The target is a bacterial NIPSNAP family containing protein.

Target sequence: MRVVEILLYTLKTGTGGEFHKLMQEISVPLQRSVGMDVVAFGNSLHDPDAYYLIRSYDNVDHLSSSQDAFYKSDAWRNGPRAEIIERIGTRLKSVVSLTSDAIEELRRAGM

Starting minibinder sequence: SKEEAKRQVQQTFDFIEKLLENPSPGVLKVIEELLRNAAKIMIENGIVDKEYIDGYKKYTEKYKRSKKKIAKR

A model of the two together, with the target as the first chain:
């Protein structure tokens, strides 16, 4: 069993395309560079200003320590943070336990 | 704000709809959690508009139908 974080954002109207570019080109690669498993991310097909981000971790402690290290890092704070945060309206966070097989199902569905 | 909460609920419904395109046991577990979260947001923010109540009922029924189909396989 692994821990899966599911983030559903609503973005400021009209910013979804720029937000995705920041995620795809800067934020997600940065997250992956520090060992975070970004399972799926992207704009909603029905609303380009709605956005999902799914990440997996070994356990709750790994989730906590990984996020603490990443979001306190200079690379995040001095890089994409300001542009990312200014576009976020609301955020829903769900944390669930899933098997590795279930995570791979989500990875494929999020494509 | 209440309007922001409504947007979040609608985004949650949209994501459930996408997941229901390719249901599986793992995906269904995620949908169940998302439905619980949508209901929590609606209750906490006093969202009683017919549109959102009907949306919650619709996706709950779609979830139940998909779960039943997978159990029959």

All structures and effects described here are computed, and none has been confirmed by experiment.

The first trial makes the change Lys18Gln in the binder's first helix, and predicted affinity rises sharply. The lysine only grazes target Ala109, whereas the glutamine rests against target Leu45 and hydrogen bonds to its backbone. A neutral amide is a good partner for an exposed peptide group, which may explain the gain, although contacts also shift around binder Gln8 and Gln11. Gln18 is carried forward.

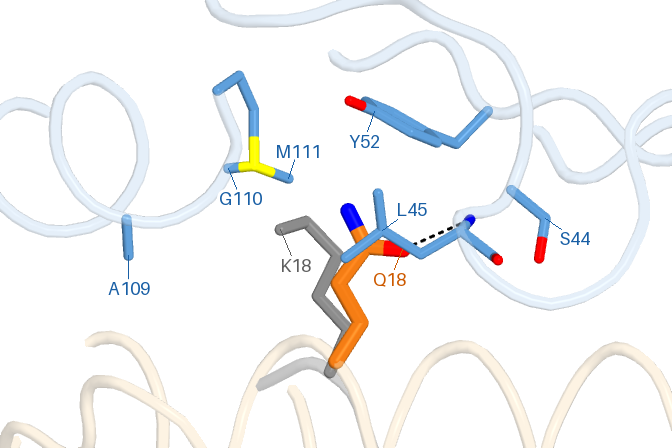
Lys18Gln is shown with the old side chain in gray, the new one in orange, and target residues including Leu45, Ala109 and Met111 in blue. Only one of the repeated predictions is pictured each time, with dashes for its possible hydrogen bonds; a bond that most other predictions lack is treated as absent in the text.

Lys29Thr, in the second helix, gives a poorer predicted binder than the best design so far. Both side chains lie against target Leu98, but a short, branched threonine may cover it less well than the long hydrocarbon stem of lysine. Binder Phe15 also loses contact with target Ile54. Lys29 stays.

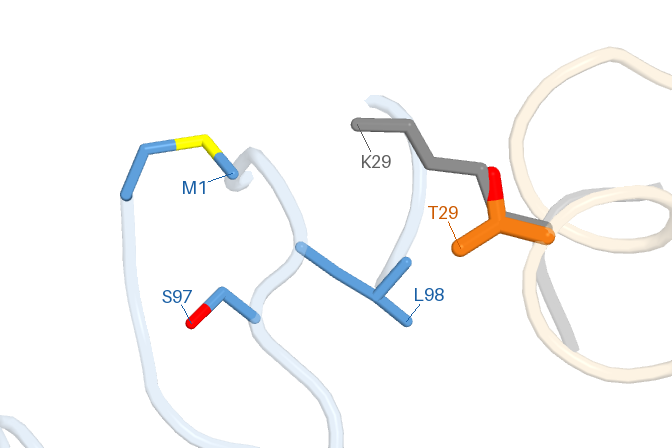
Lys29Thr is shown beside target Met1, Ser97 and Leu98.

Glu4Asp, near the start of the first helix, leaves predicted affinity essentially unchanged. Either acid reaches target Thr90, and the contacts gained and lost elsewhere appear to offset one another. The change is not kept.

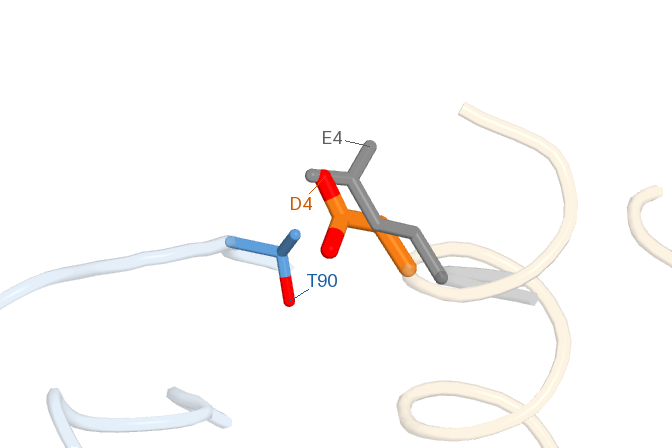
Glu4Asp is shown next to target Thr90.

The next trial pairs Asp14Ala with Leu19Phe, both in the first helix, and is strongly disfavored by the calculation. Binder Asp14 sits against target His46, while alanine only brushes that residue and Ser44. Phenylalanine reaches target Tyr52 and Met111, where leucine made only marginal contact with Leu106 and Met111. Losing the acid beside the histidine is a plausible cost, but the bulky ring could also contribute. Neither change is retained.

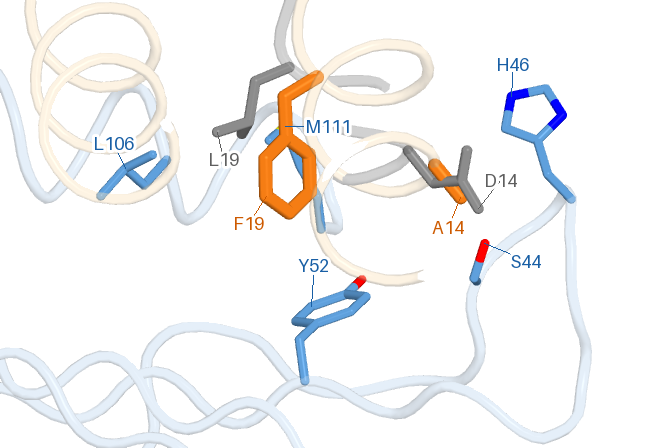
Asp14Ala and Leu19Phe are shown with target Ser44, His46, Tyr52, Leu106 and Met111.

Together, Glu4Ala and Phe15Gly are expected to reduce affinity greatly. In the best design so far, Glu4 touches target Thr90, and Phe15, midway along the first helix, fits among target Leu8, Tyr52, Ile54 and Met111. The variant cannot be placed reliably on the target and is dropped. Glycine removes the ring from a hydrophobic patch and tends to destabilize helices, making it the likelier cause, though the pair does not isolate it.

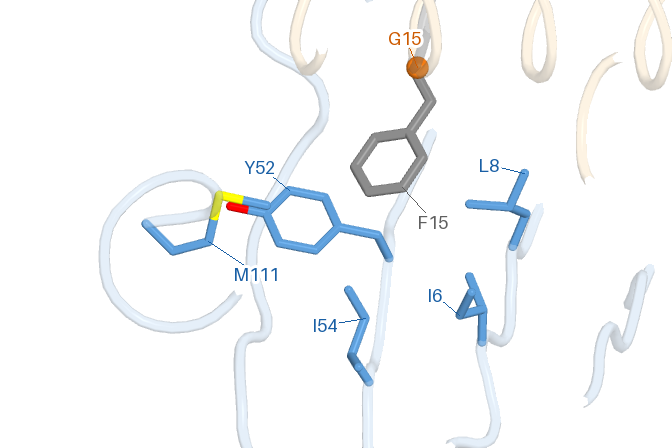
Phe15Gly, overlaid on the earlier design's pose, is shown among target Ile6, Leu8, Tyr52, Ile54 and Met111.

Arg7Val with Thr12Ile, both in the first helix, is computed to be neutral. Arginine lies along target Thr10 and hydrogen bonds to the backbone of Leu11 and Asp49; valine keeps only a glancing contact with Thr10. Isoleucine settles against target Leu92, which threonine scarcely reached. Added hydrophobic contact may compensate for the lost polar bonds, or both effects may be small. The best design so far stands.

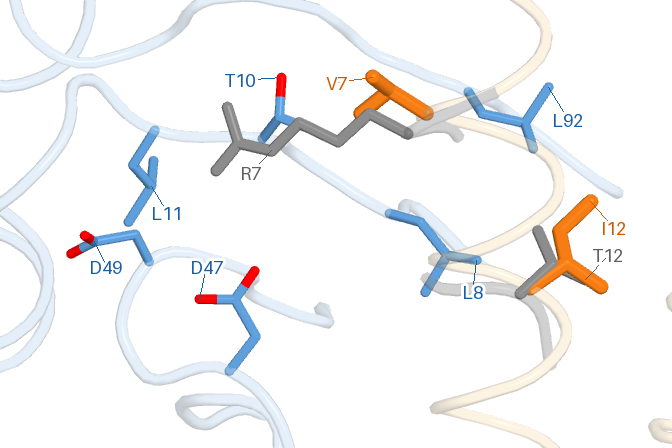
Arg7Val and Thr12Ile are shown with target residues including Thr10, Leu11, Asp49 and Leu92.

Glu17Arg in the first helix and Leu34Trp in the second produce a better predicted binder. Position 17 touches target His46 before and after its charge is reversed. At position 34, leucine hardly meets the target, while tryptophan spreads across Ile6, Leu8, Leu92 and Ser94 on the target's strands. The broad ring is the more conspicuous addition, but the gain cannot be assigned to either change alone. Both are carried forward.

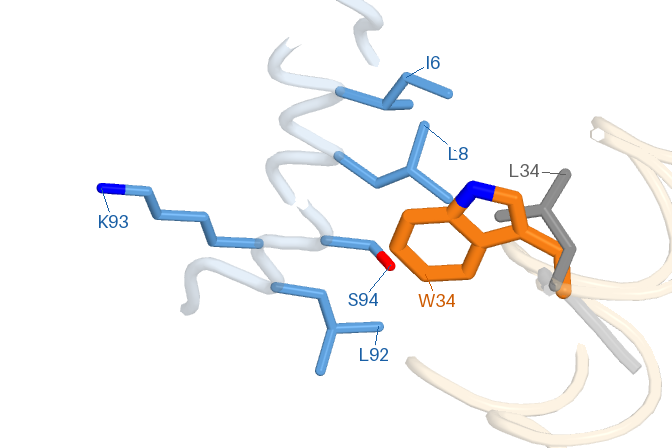
Leu34Trp is shown against target Ile6, Leu8, Leu92, Lys93 and Ser94.

When Gln11His is combined with the reversal Arg17Glu in the first helix, predicted affinity falls. Binder Gln11 contacts target Leu8 and Ala50 and hydrogen bonds to the backbone of Tyr9; here histidine retains only Ala50. Binder Arg7 also loses its bonds to the target backbone, while position 17 still touches target His46. A poorly seated histidine, the returning negative charge, or both could be responsible. The pair is set aside.

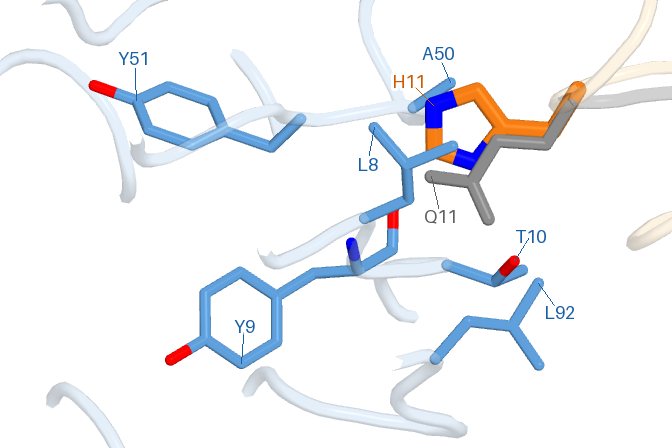
Gln11His is shown with target residues including Leu8, Tyr9, Ala50 and Tyr51.

Gln11Gly with Ser24Thr is computed to be highly unfavorable. The glutamine's grip on target Leu8, Tyr9 and Ala50 depends on a side chain that glycine lacks, and Ser24, in the loop after the binder's first helix, normally hydrogen bonds to target Glu105. No dependable arrangement emerges for the variant, so its contacts cannot be read. An emptied site and a more flexible helix are reasonable suspects, without excluding the threonine. Both changes are discarded.

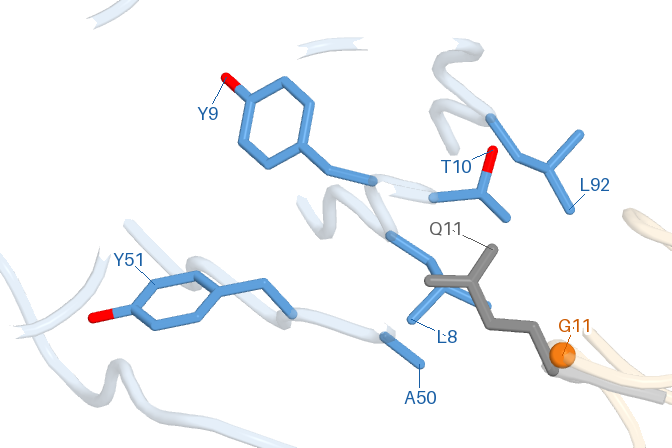
Gln11Gly is shown near target residues including Leu8, Tyr9 and Ala50.

Pairing Gln11His with Asp14Asn gives a far poorer predicted binder. This time histidine preserves the glutamine's contacts and adds target Tyr51, including a hydrogen bond to its backbone. Asparagine meets target His46 just as aspartate did. These contacts do not explain the loss, and the pair is not kept.

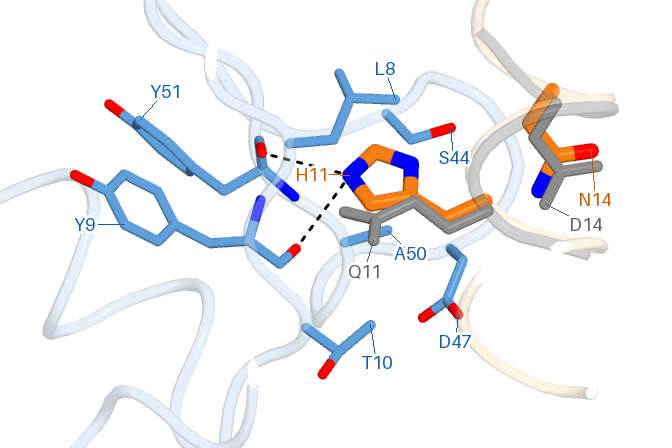
Gln11His and Asp14Asn are shown with target residues including Tyr9, Ser44, Asp47 and Tyr51.

Asp14Asn is then tried alone, and predicted affinity falls steeply. The contact with target His46 persists, and the side chains are nearly the same size, so the inference is that the carboxylate itself matters, perhaps through electrostatic attraction to the histidine. This change could account for the preceding result, and it agrees with the earlier loss when alanine occupied the position. Asp14 remains.

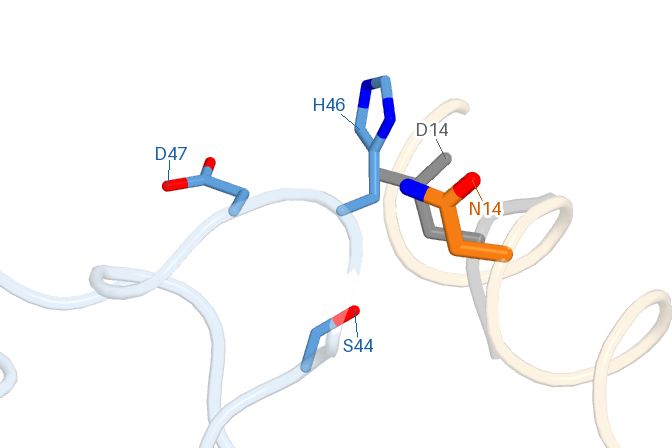
Asp14Asn is shown beside target Ser44, His46 and Asp47.

The calculation strongly disfavors the next pair, Asp14His and Val30Pro. Before the changes, Asp14 meets target His46, and Val30 in the second helix nestles among target Ile6, Leu98 and Leu106. Afterward, no trustworthy complex is predicted. Either change could be costly, since histidine removes the acid and proline interrupts helical hydrogen bonding at a hydrophobic contact. Neither is adopted.

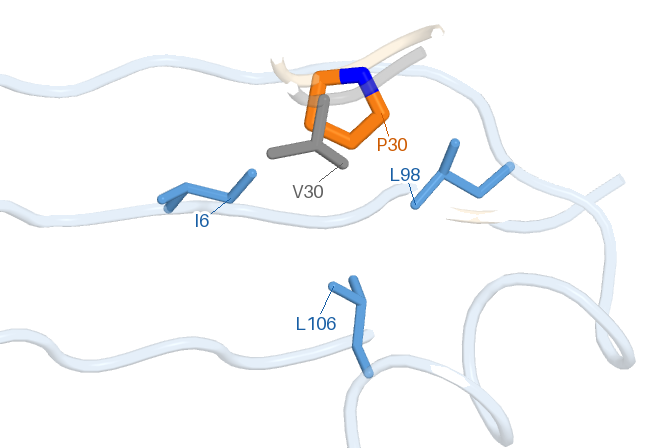
Val30Pro is shown among target Ile6, Leu98 and Leu106.

Gln11His together with the reversal Trp34Leu is expected to enhance affinity. Histidine keeps the glutamine's contacts with target Leu8 and Ala50, also presses against Tyr9, Thr10 and Tyr51, and hydrogen bonds to the backbone of both tyrosines. Leucine gives up the tryptophan's broad contact, while binder Thr12 and Asn37 now reach target Leu8 and Leu92, respectively.

An imidazole can both donate and accept hydrogen bonds, which seems to suit these strands. The earlier His11 variants carried Trp34 and lacked either Arg17 or Asp14, so the value of histidine may depend on its neighbors or have been masked by those changes. His11 and Leu34 both enter the best design so far.

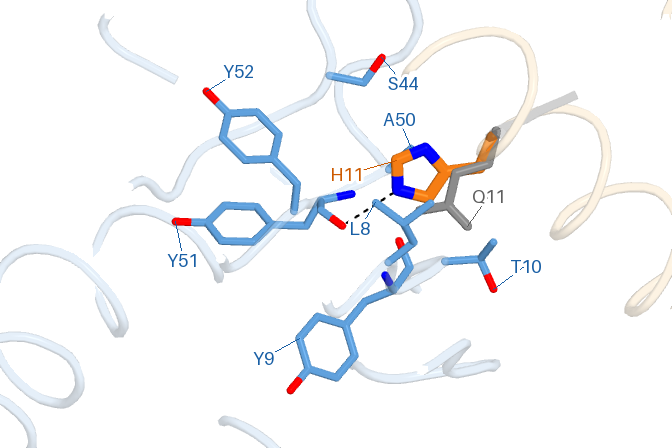
Gln11His is shown with target residues including Leu8, Tyr9, Thr10, Ala50 and Tyr51.

With Glu4Gln, predicted affinity holds steady. The amide touches target Thr90 as the acid did, and a new salt bridge between binder Arg7 and target Asp47 brings no evident benefit. Taken with the aspartate trial, this suggests that neither exact length nor negative charge is essential at position 4. Glu4 is left in place.

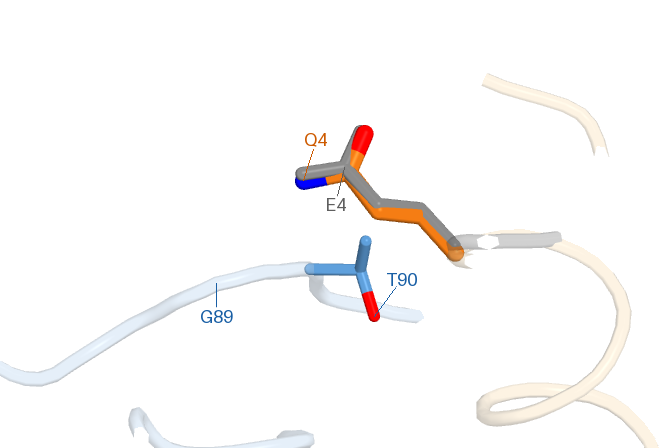
Glu4Gln is shown next to target Gly89 and Thr90.

Glu4Arg with Arg7Leu is computed to be very unfavorable. The new Arg4 keeps the contact with target Thr90 and bonds to the backbone of Gly89. Leu7 still touches target Thr10 but cannot reproduce the arginine's bonds to Leu11 and Asp49. Binder Gln8 also loses its hydrogen bonds to target Leu8 and Thr90, and binder Asp14 comes close to the similarly charged target Asp47. Since replacing Arg7 was tolerated in an earlier pair, this wider disturbance may matter more than its lost bonds alone. The changes are rejected.

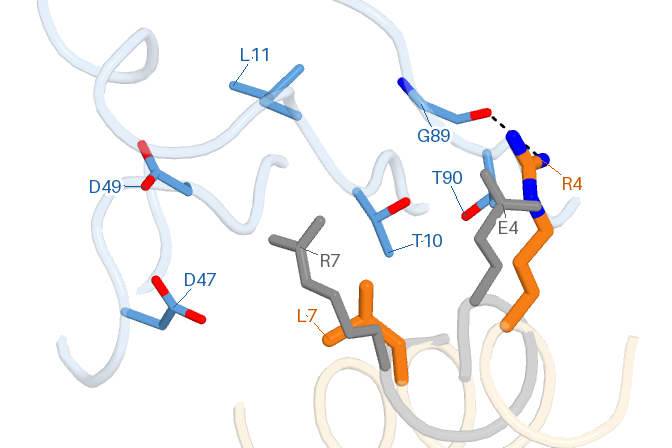
Arg7Leu and Glu4Arg are shown with target Thr10, Leu11, Asp47, Asp49, Gly89 and Thr90.

Phe15His yields a much poorer predicted binder. Histidine keeps contact with target Leu8 and Tyr52 but loses Ile54 and Met111, and binder Gln18 no longer bonds to the backbone of target Leu45. A smaller, polar ring appears ill suited to this hydrophobic patch, so Phe15 is retained.

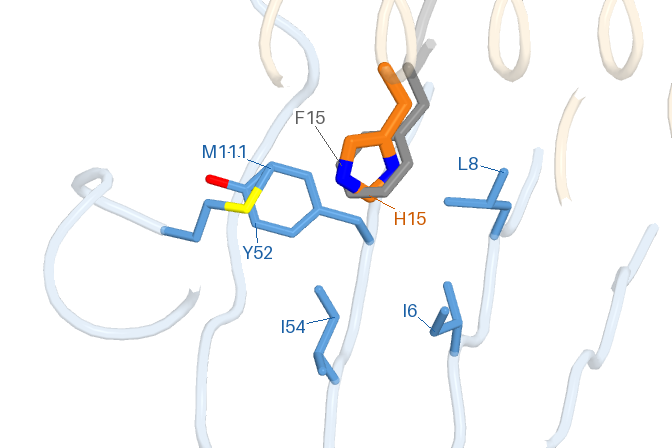
Phe15His is shown among target Ile6, Leu8, Tyr52, Ile54 and Met111.

The best design overall carries Gln11His, Glu17Arg and Lys18Gln, and is a far better predicted binder than the starting design.

Final sequence: SKEEAKRQVQHTFDFIRQLLENPSPGVLKVIEELLRNAAKIMIENGIVDKEYIDGYKKYTEKYKRSKKKIAKR

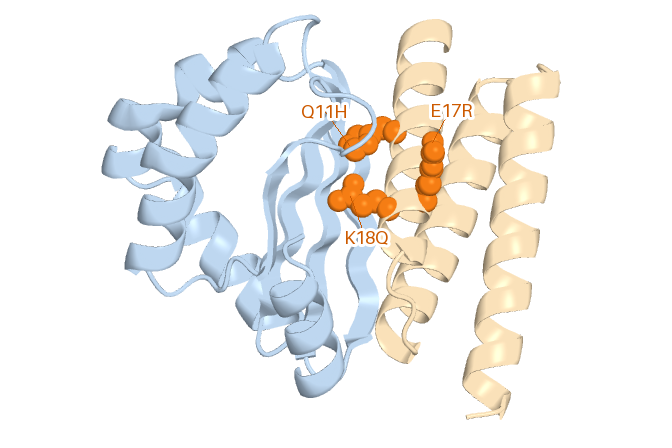
The final complex is shown with the target in pale blue, the binder in pale orange, and side chains that differ from the start as orange spheres.

Against this target, the predictions favor a first helix that surrounds a hydrophobic anchor with polar contacts. Single changes give the clearest support to a large nonpolar ring at binder position 15, an aspartate at 14 beside target His46, and a glutamine at 18 that reaches the backbone of target Leu45. His11, bridging the backbone of target Tyr9 and Tyr51, is favored in company with binder Asp14, Arg17 and Leu34. Binder Arg7 and Gln8 add further bonds to the target backbone.

In the second helix, the modelled interface uses the long side chain of Lys29 against target Leu98, and the nonpolar Val30 and Ile41 against target Ile6 and Leu92, with no need for a bulky ring at 34. Binder position 4 accepts glutamate, aspartate or glutamine. The predictions argue against neutralizing Asp14, putting a polar ring at 15 or shortening Lys29 to threonine and, less certainly because they were tried only in pairs, against glycine or proline at helical contact positions.